# Side-chain changes in a nanobody against a Carnobacterium HMA domain-containing protein

The target is an HMA domain-containing protein from Carnobacterium, possibly a single domain of it: MSKVLFQIEPLECAGCAQKIANQVNTLKGIDFVKVFPQLGKILISFDSKKLSLSKVEETILQTGHPIYSKITA

The starting binder is a 118-residue nanobody: ELQLVESGGGLVQAGGSLTVSCAASGRTSSILVMGWSRQAPGKERELVAVIIDDGTTFYADTVKGRFTISRDNAKNTLYLQMNSLKPEDTAMYYCAADLRDDPLTDYWGQGTQVTVSG

Here is the predicted structure of the unmutated complex.
């Protein structure tokens, strides 16, 4: 499993965090997604054989949240 | 149902070292992610380091190479070893945890102050 931690702007509403998590969870190959709303962090574990990092990034961007940085493990 | 208590903060000279600790109690077997965040006066809280239940770690670029996150599962205690401390590391340090079965709820401690002078 590959892991990535994204930085976005802090989220003020719980519904915003849930929408991001829901959208990411539609992707085949996601192990888990954890959103840290107050910190603006999104932690994702995924199978890189099934799902590319760029597709994960694209999915987050489609929720309307710019990505300021990412850290891969 | 999960409680986090930080300790170990204090005053240290630049270039020095300090370890902060976070004791977890309650539903500790359900913890998926633990981490340290910090907040300096007049700034927003920022993530410092994260450890996942499989041992995977992440660090902010500003602390990479100087800080080490670790977890003692037998004691349910999270640690942050801070070396080569800089005045810019001065902040309130908060422990956080997230449960596997409740991914939208963040549990936070009350924080421990770290002050780096010089």
């Amino acid at each position: 499993m590959s892991k990535v931690l994204f930085q976005i702007e802090p989220l003020e509403c719980a519904g915003c965090a849930q929408k991001i998590a829901n959208q990411v969870n539609t992707l085949k190959g996601i192990d888990f997604v954890k959103v840290f709303p107050q910190l603006g962090k999104i932690l994702i574990s995924f199978d890189s054989k099934k799902l590319s990092l760029s597709k994960v990034e694209e999915t987050i961007l489609q929720t309307g949240h710019p990505i300021y940085s990412k850290i891969t493990a | 149902e999960l409680q986090l208590v930080e300790s170990g903060g204090g005053l240290v000279q630049a270039g020095g070292s300090l370890t902060v600790s976070c004791a977890a109690s309650g539903r500790t077997s359900s913890i998926l992610v633990m981490g340290w965040s910090r907040q300096a006066p007049g700034k927003e809280r920022e993530l410092v380091a994260v450890i996942i239940d499989d041992g995977t770690t992440f660090y902010a670029d500003t602390v990479k190479g100087r800080f080490t996150i670790s977890r003692d599962n037998a004691k349910n205690t999270l640690y942050l070893q801070m070396n080569s401390l800089k005045p810019e590391d001065t902040a309130m340090y908060y422990c956080a945890a997230d449960l596997r079965d409740d991914p939208l709820t963040d549990y936070w401690g009350q924080g421990t102050q770290v002050t780096v002078s010089g």

The site spans the target's strands and neighbouring helices. The strands present hydrophobic Leu5, Phe32, Phe36, Leu43 and Ile71 alongside charged Lys3, Lys34 and Lys41. All three CDR loops of the nanobody make contact, as does its framework. Numbering is sequential along each chain and follows no antibody scheme.

All structures here are computer models, and effects on binding are predicted from them rather than measured. Each design makes one change to the working design, the best sequence so far.

## 1. L32R

Binder Leu32, in CDR1, has no consistent contact with the target. Arginine here is predicted to strengthen binding, and L32R enters the working design. Arg32 lies against target Phe32, which binder Val33 also reaches, although Val33 loses target Phe36 and binder Leu47 loses target Leu5. Covering the Phe32 ring probably supplies the gain.

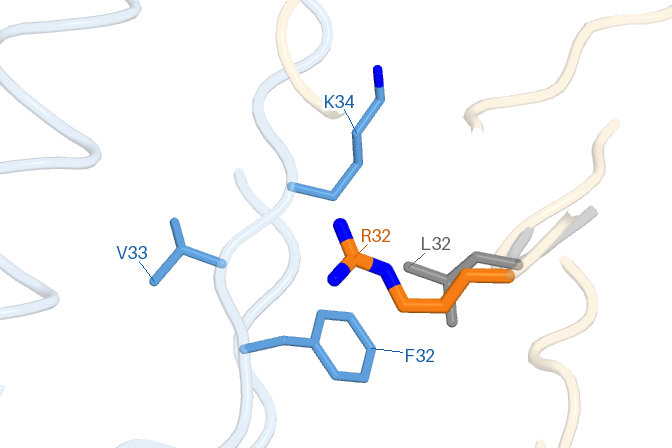
L32R beside target Phe32, Val33 and Lys34, with the old side chain gray, the new one orange and target residues blue. These views use one predicted model apiece and draw its polar contacts as dashes; the description keeps to bonds found in a majority of the models.

## 2. V50L

In CDR2, Val50 only grazes target Leu43. With leucine, the design scores far above the working design and replaces it. Leu50 reaches target Leu5 and Phe36, suggesting that its extra length fills a hydrophobic space that valine leaves open.

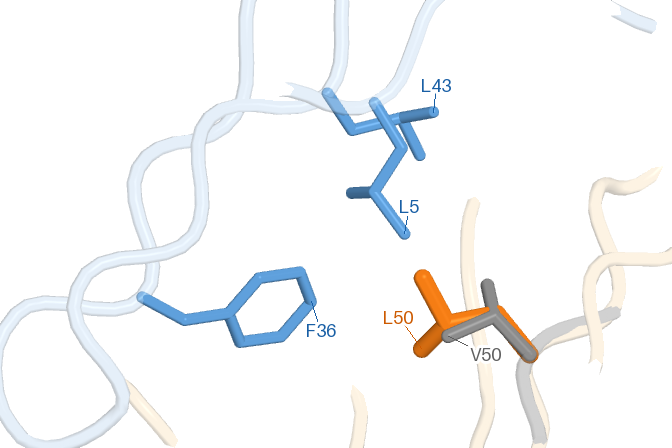
V50L with target Leu5, Phe36 and Leu43.

## 3. F58W

Phe58, also in CDR2, nestles among target Lys3, Val4, Leu5, Leu43, Ile71 and Ala73. Tryptophan is predicted to weaken binding greatly, so phenylalanine stays. Trp58 retains only Leu5 and Ile71, and a new hydrogen bond from binder Thr105's backbone to target Lys34 does not compensate. The double ring is probably too bulky to sit in the same way.

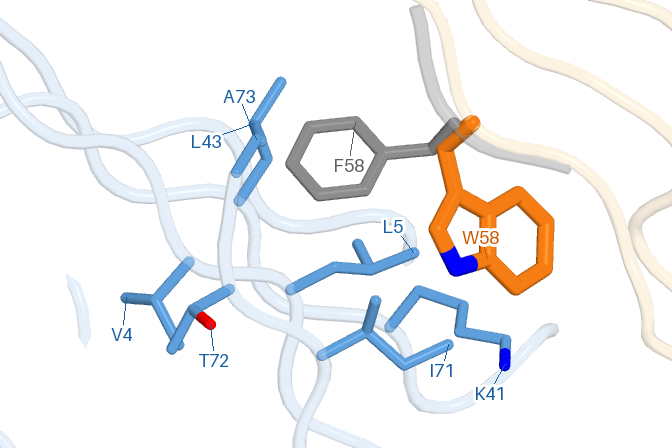
F58W among target Leu5, Leu43, Ile71 and Ala73.

## 4. T56S

CDR2's Thr56 rests against target Lys3. The serine variant scores below the working design and is set aside. Ser56 hardly reaches the lysine, so threonine's methyl group likely provides useful packing.

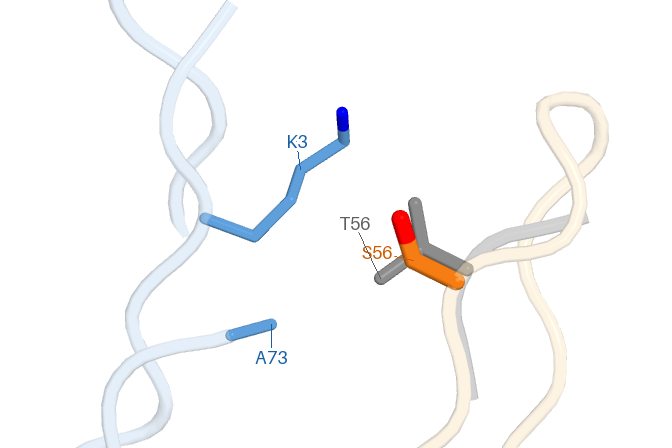
T56S near target Lys3 and Ala73.

## 5. L50F

Binder Leu50 contacts target Leu5 and Phe36. Changing it to phenylalanine sharply weakens predicted binding, and leucine remains. Phe50 makes no stable contact with the target. If valine is too short here, a rigid aromatic ring appears too large or awkwardly shaped.

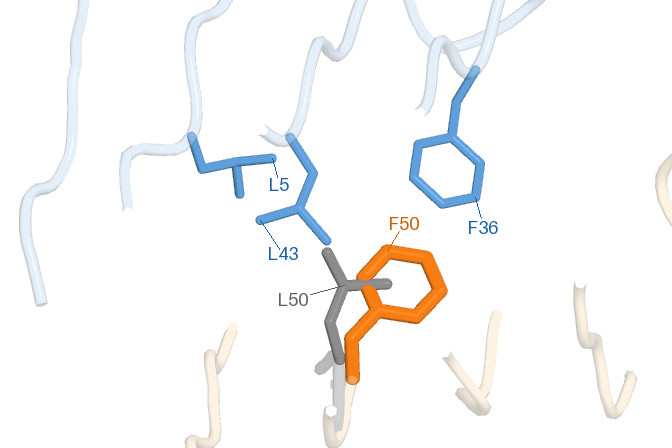
L50F beside target Leu5, Phe36 and Leu43.

## 6. F58M

Methionine replaces the binder's Phe58 ring, which covers the patch around target Leu5, Leu43 and Ile71. This design scores below the working design and is dropped. Met58 keeps most partners and adds target Thr72, but loses Leu43, which binder Leu50 now touches. A flexible chain seems to span the patch less snugly than a flat ring.

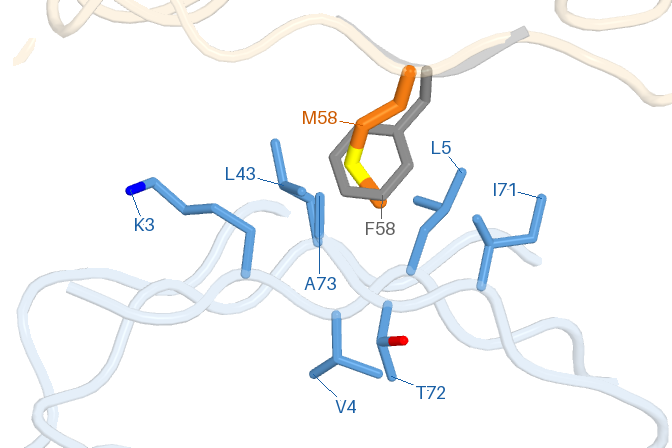
F58M with target Leu5, Leu43, Ile71 and Thr72.

## 7. F58S

This change puts small, polar serine where binder Phe58 meets the target's strands. Predicted binding is much weaker, and the change is discarded. The modelling yields no reliable bound arrangement, so new contacts cannot be described. Removing the ring plausibly removes a hydrophobic anchor.

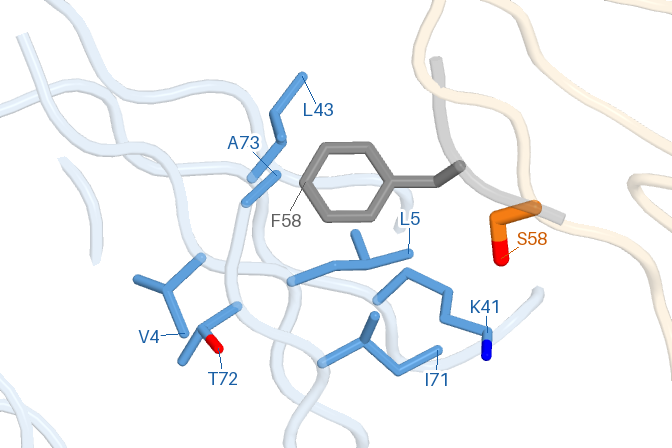
F58S with target Val4, Leu5, Leu43 and Ile71.

## 8. I52F

Ile52 of CDR2 touches target Lys3, Phe32 and Leu43. Phenylalanine scores far below it, leaving the working design unchanged. Phe52 keeps the same partners, but binder Val33 loses target Phe32, and binder Leu50 trades target Phe36 for Leu43. The larger side chain may disturb its neighbours' packing, a cost that its own contacts would not reveal.

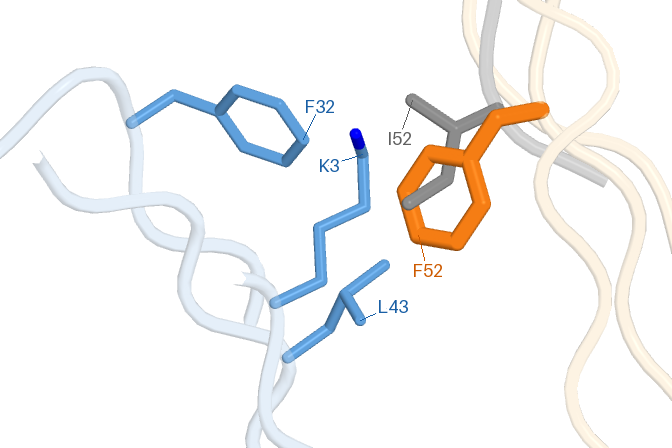
I52F against target Lys3, Phe32 and Leu43.

## 9. D106G

In the working design, CDR3's Asp106 forms a salt bridge with target Lys34. Glycine is predicted to weaken binding, so aspartate is kept. Gly106 has only marginal contact with the lysine. Losing the charge pair is the likely cause, perhaps compounded by a more flexible loop.

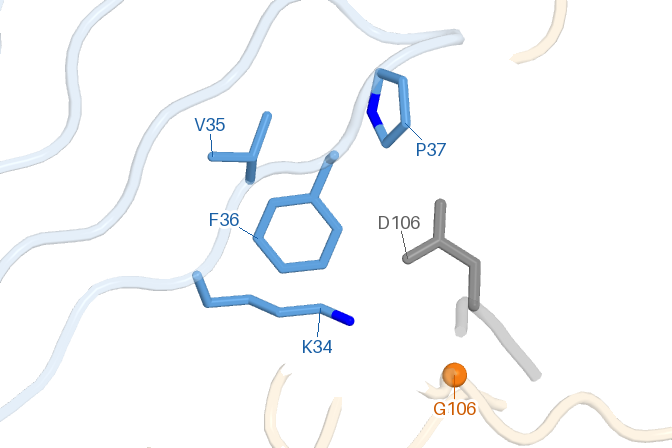
D106G near target Lys34 and Phe36.

## 10. P103E

Pro103, in CDR3, hydrogen-bonds through its backbone to target Lys34. The glutamate design scores below the working design and goes no further. Glu103 bonds to target Asn25 instead. That exchange may not repay the cost of placing a charged group here.

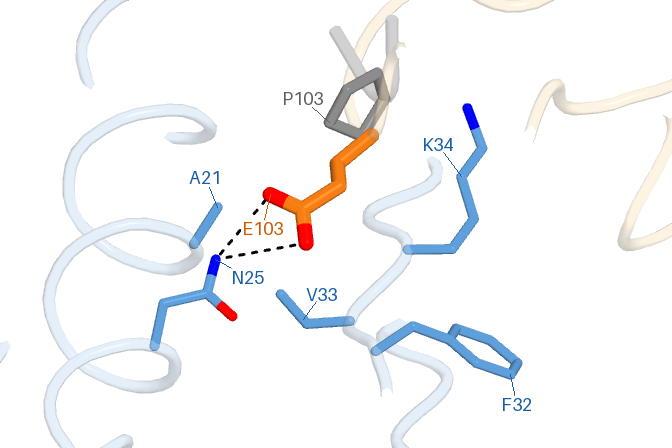
P103E with target Ala21, Asn25 and Lys34.

## 11. F58L

Leucine offers a branched hydrophobic substitute for binder Phe58, whose partners include target Leu5, Leu43, Ile71 and Ala73. Binding is predicted to weaken, and Phe58 stays. Leu58 touches only Ala73, while binder Leu104 gains target Ala17 and binder Thr105's backbone bonds to target Lys34. Hydrophobicity without the ring's shape appears insufficient.

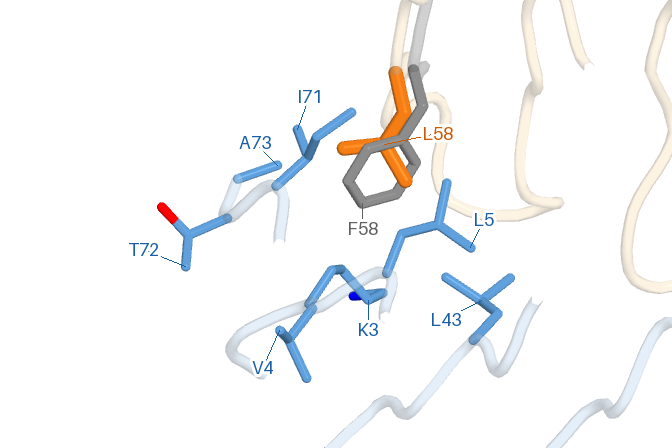
F58L among target Leu5, Leu43, Ile71 and Ala73.

## 12. L104N

CDR3's Leu104 leans on Gln18 in a target helix. Asparagine scores about level with it, and the working design keeps leucine. Asn104 hydrogen-bonds to Gln18, so a polar contact apparently makes up for the lost packing.

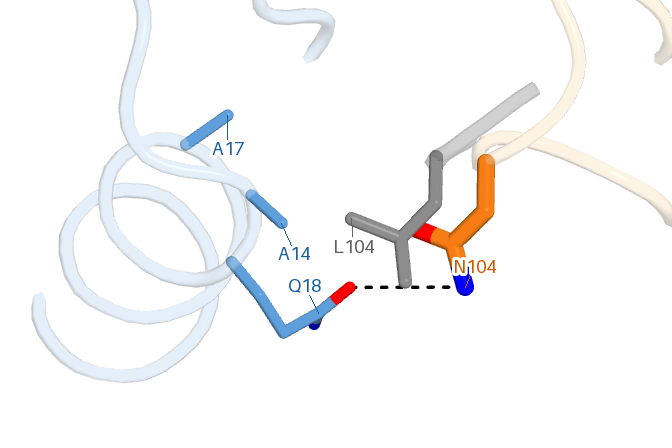
L104N beside target Ala14, Ala17 and Gln18.

## 13. F58Y

Tyrosine adds a hydroxyl to binder Phe58, which contacts target Lys3 through Leu5, plus Leu43, Ile71 and Ala73. The result scores far below the working design and is not retained. Tyr58 hydrogen-bonds to the Lys3 backbone and keeps much of the packing, though it loses Val4. These contacts do not explain so large a drop; burying the hydroxyl may be costly.

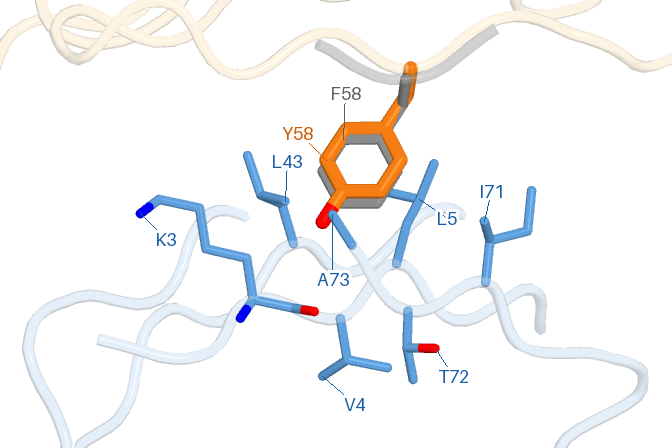
F58Y with target Lys3, Val4, Leu5 and Ile71.

## 14. F58V

Here valine takes the place of binder Phe58 on the patch around target Leu5 and Leu43. A large loss of binding is predicted, so the ring remains. Val58 reaches only target Leu5 and Ile71, and is probably too short to cover the rest.

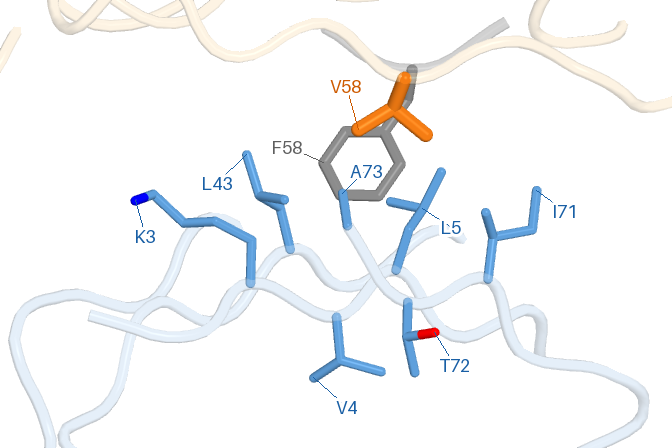
F58V near target Leu5, Leu43 and Ile71.

## 15. L104V

Binder Leu104, in contact with target Gln18, is shortened to valine. This is predicted to strengthen binding, and the working design takes it up. Val104 touches both target Ala17 and Gln18. Binder Pro103 gives up its bond to target Lys34, but meets target Ala21 and Val33 and forms a backbone-to-backbone hydrogen bond with target Val35. The compact side chain may let CDR3 settle closer.

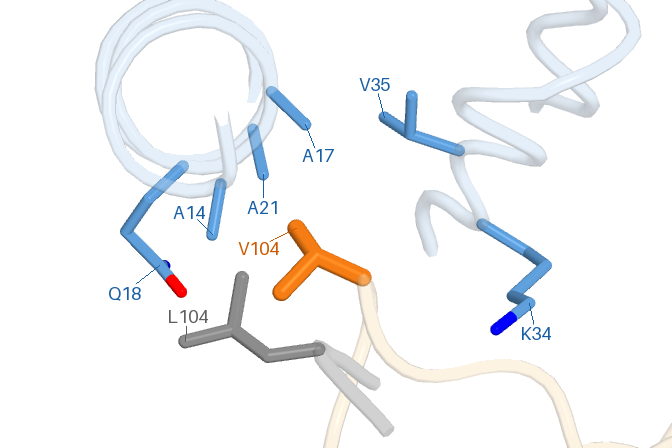
L104V with target Ala17, Gln18, Ala21 and Val35.

## 16. P103Q

Binder Pro103 now sits against target Ala21 and Val33 and bonds to Val35. Glutamine leaves predicted binding essentially unchanged, and proline stays. Gln103 keeps Ala21 and the backbone bond, loses target Val33 and hydrogen-bonds to target Gln18, while binder Asp98 gains target Phe36. These exchanges seem to balance. Glutamate was tested with a different neighbour at 104, so charge alone cannot be blamed for its poorer result.

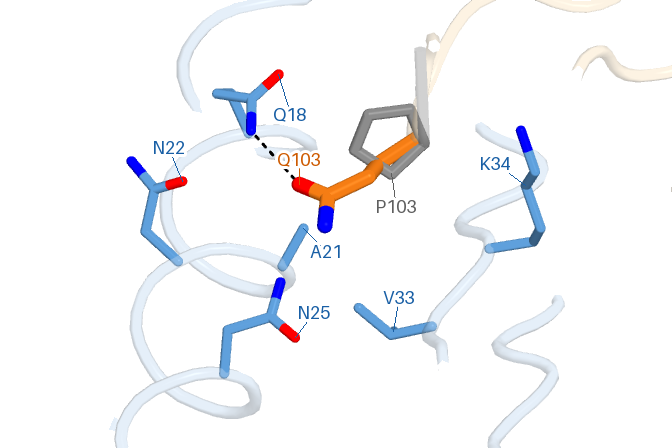
P103Q beside target Gln18, Ala21 and Val33.

## The final design and what the target favors

The best design carries L32R, V50L and L104V. It scores far above the start, and its interface is modelled with confidence.

Its sequence is: ELQLVESGGGLVQAGGSLTVSCAASGRTSSIRVMGWSRQAPGKERELVALIIDDGTTFYADTVKGRFTISRDNAKNTLYLQMNSLKPEDTAMYYCAADLRDDPVTDYWGQGTQVTVSG

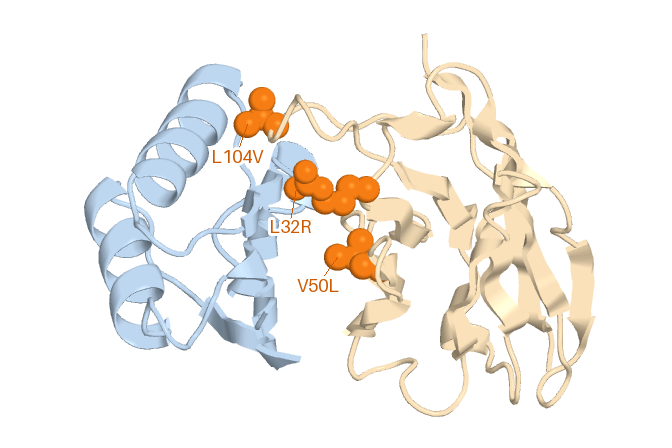
The whole final complex, with the target pale blue, the binder pale orange and side chains that differ from the start as orange spheres.

The predictions favor a closely fitted hydrophobic CDR2 against the target's strands: phenylalanine at 58, leucine at 50 and isoleucine at 52. Nearby, binder Arg32 covers target Phe32, and threonine suits position 56 better than serine. Binder Asp54 pairs with target Lys3, and framework Arg45, Leu47 and Trp108 meet target Leu39, though no change tests those positions.

In CDR3, the predictions favor aspartate at 106, opposite target Lys34, and compact valine at 104, against the helix. With that valine present, position 103 accepts proline or glutamine, both of which bond through the backbone to target Val35.

They disfavor phenylalanine at 50 or 52, glycine at 106, glutamate at 103 beside Leu104, and every replacement tried for Phe58. In the hydrophobic core of this modelled interface, matching the surface's shape appears to matter more than adding bulk or a hydrogen bond.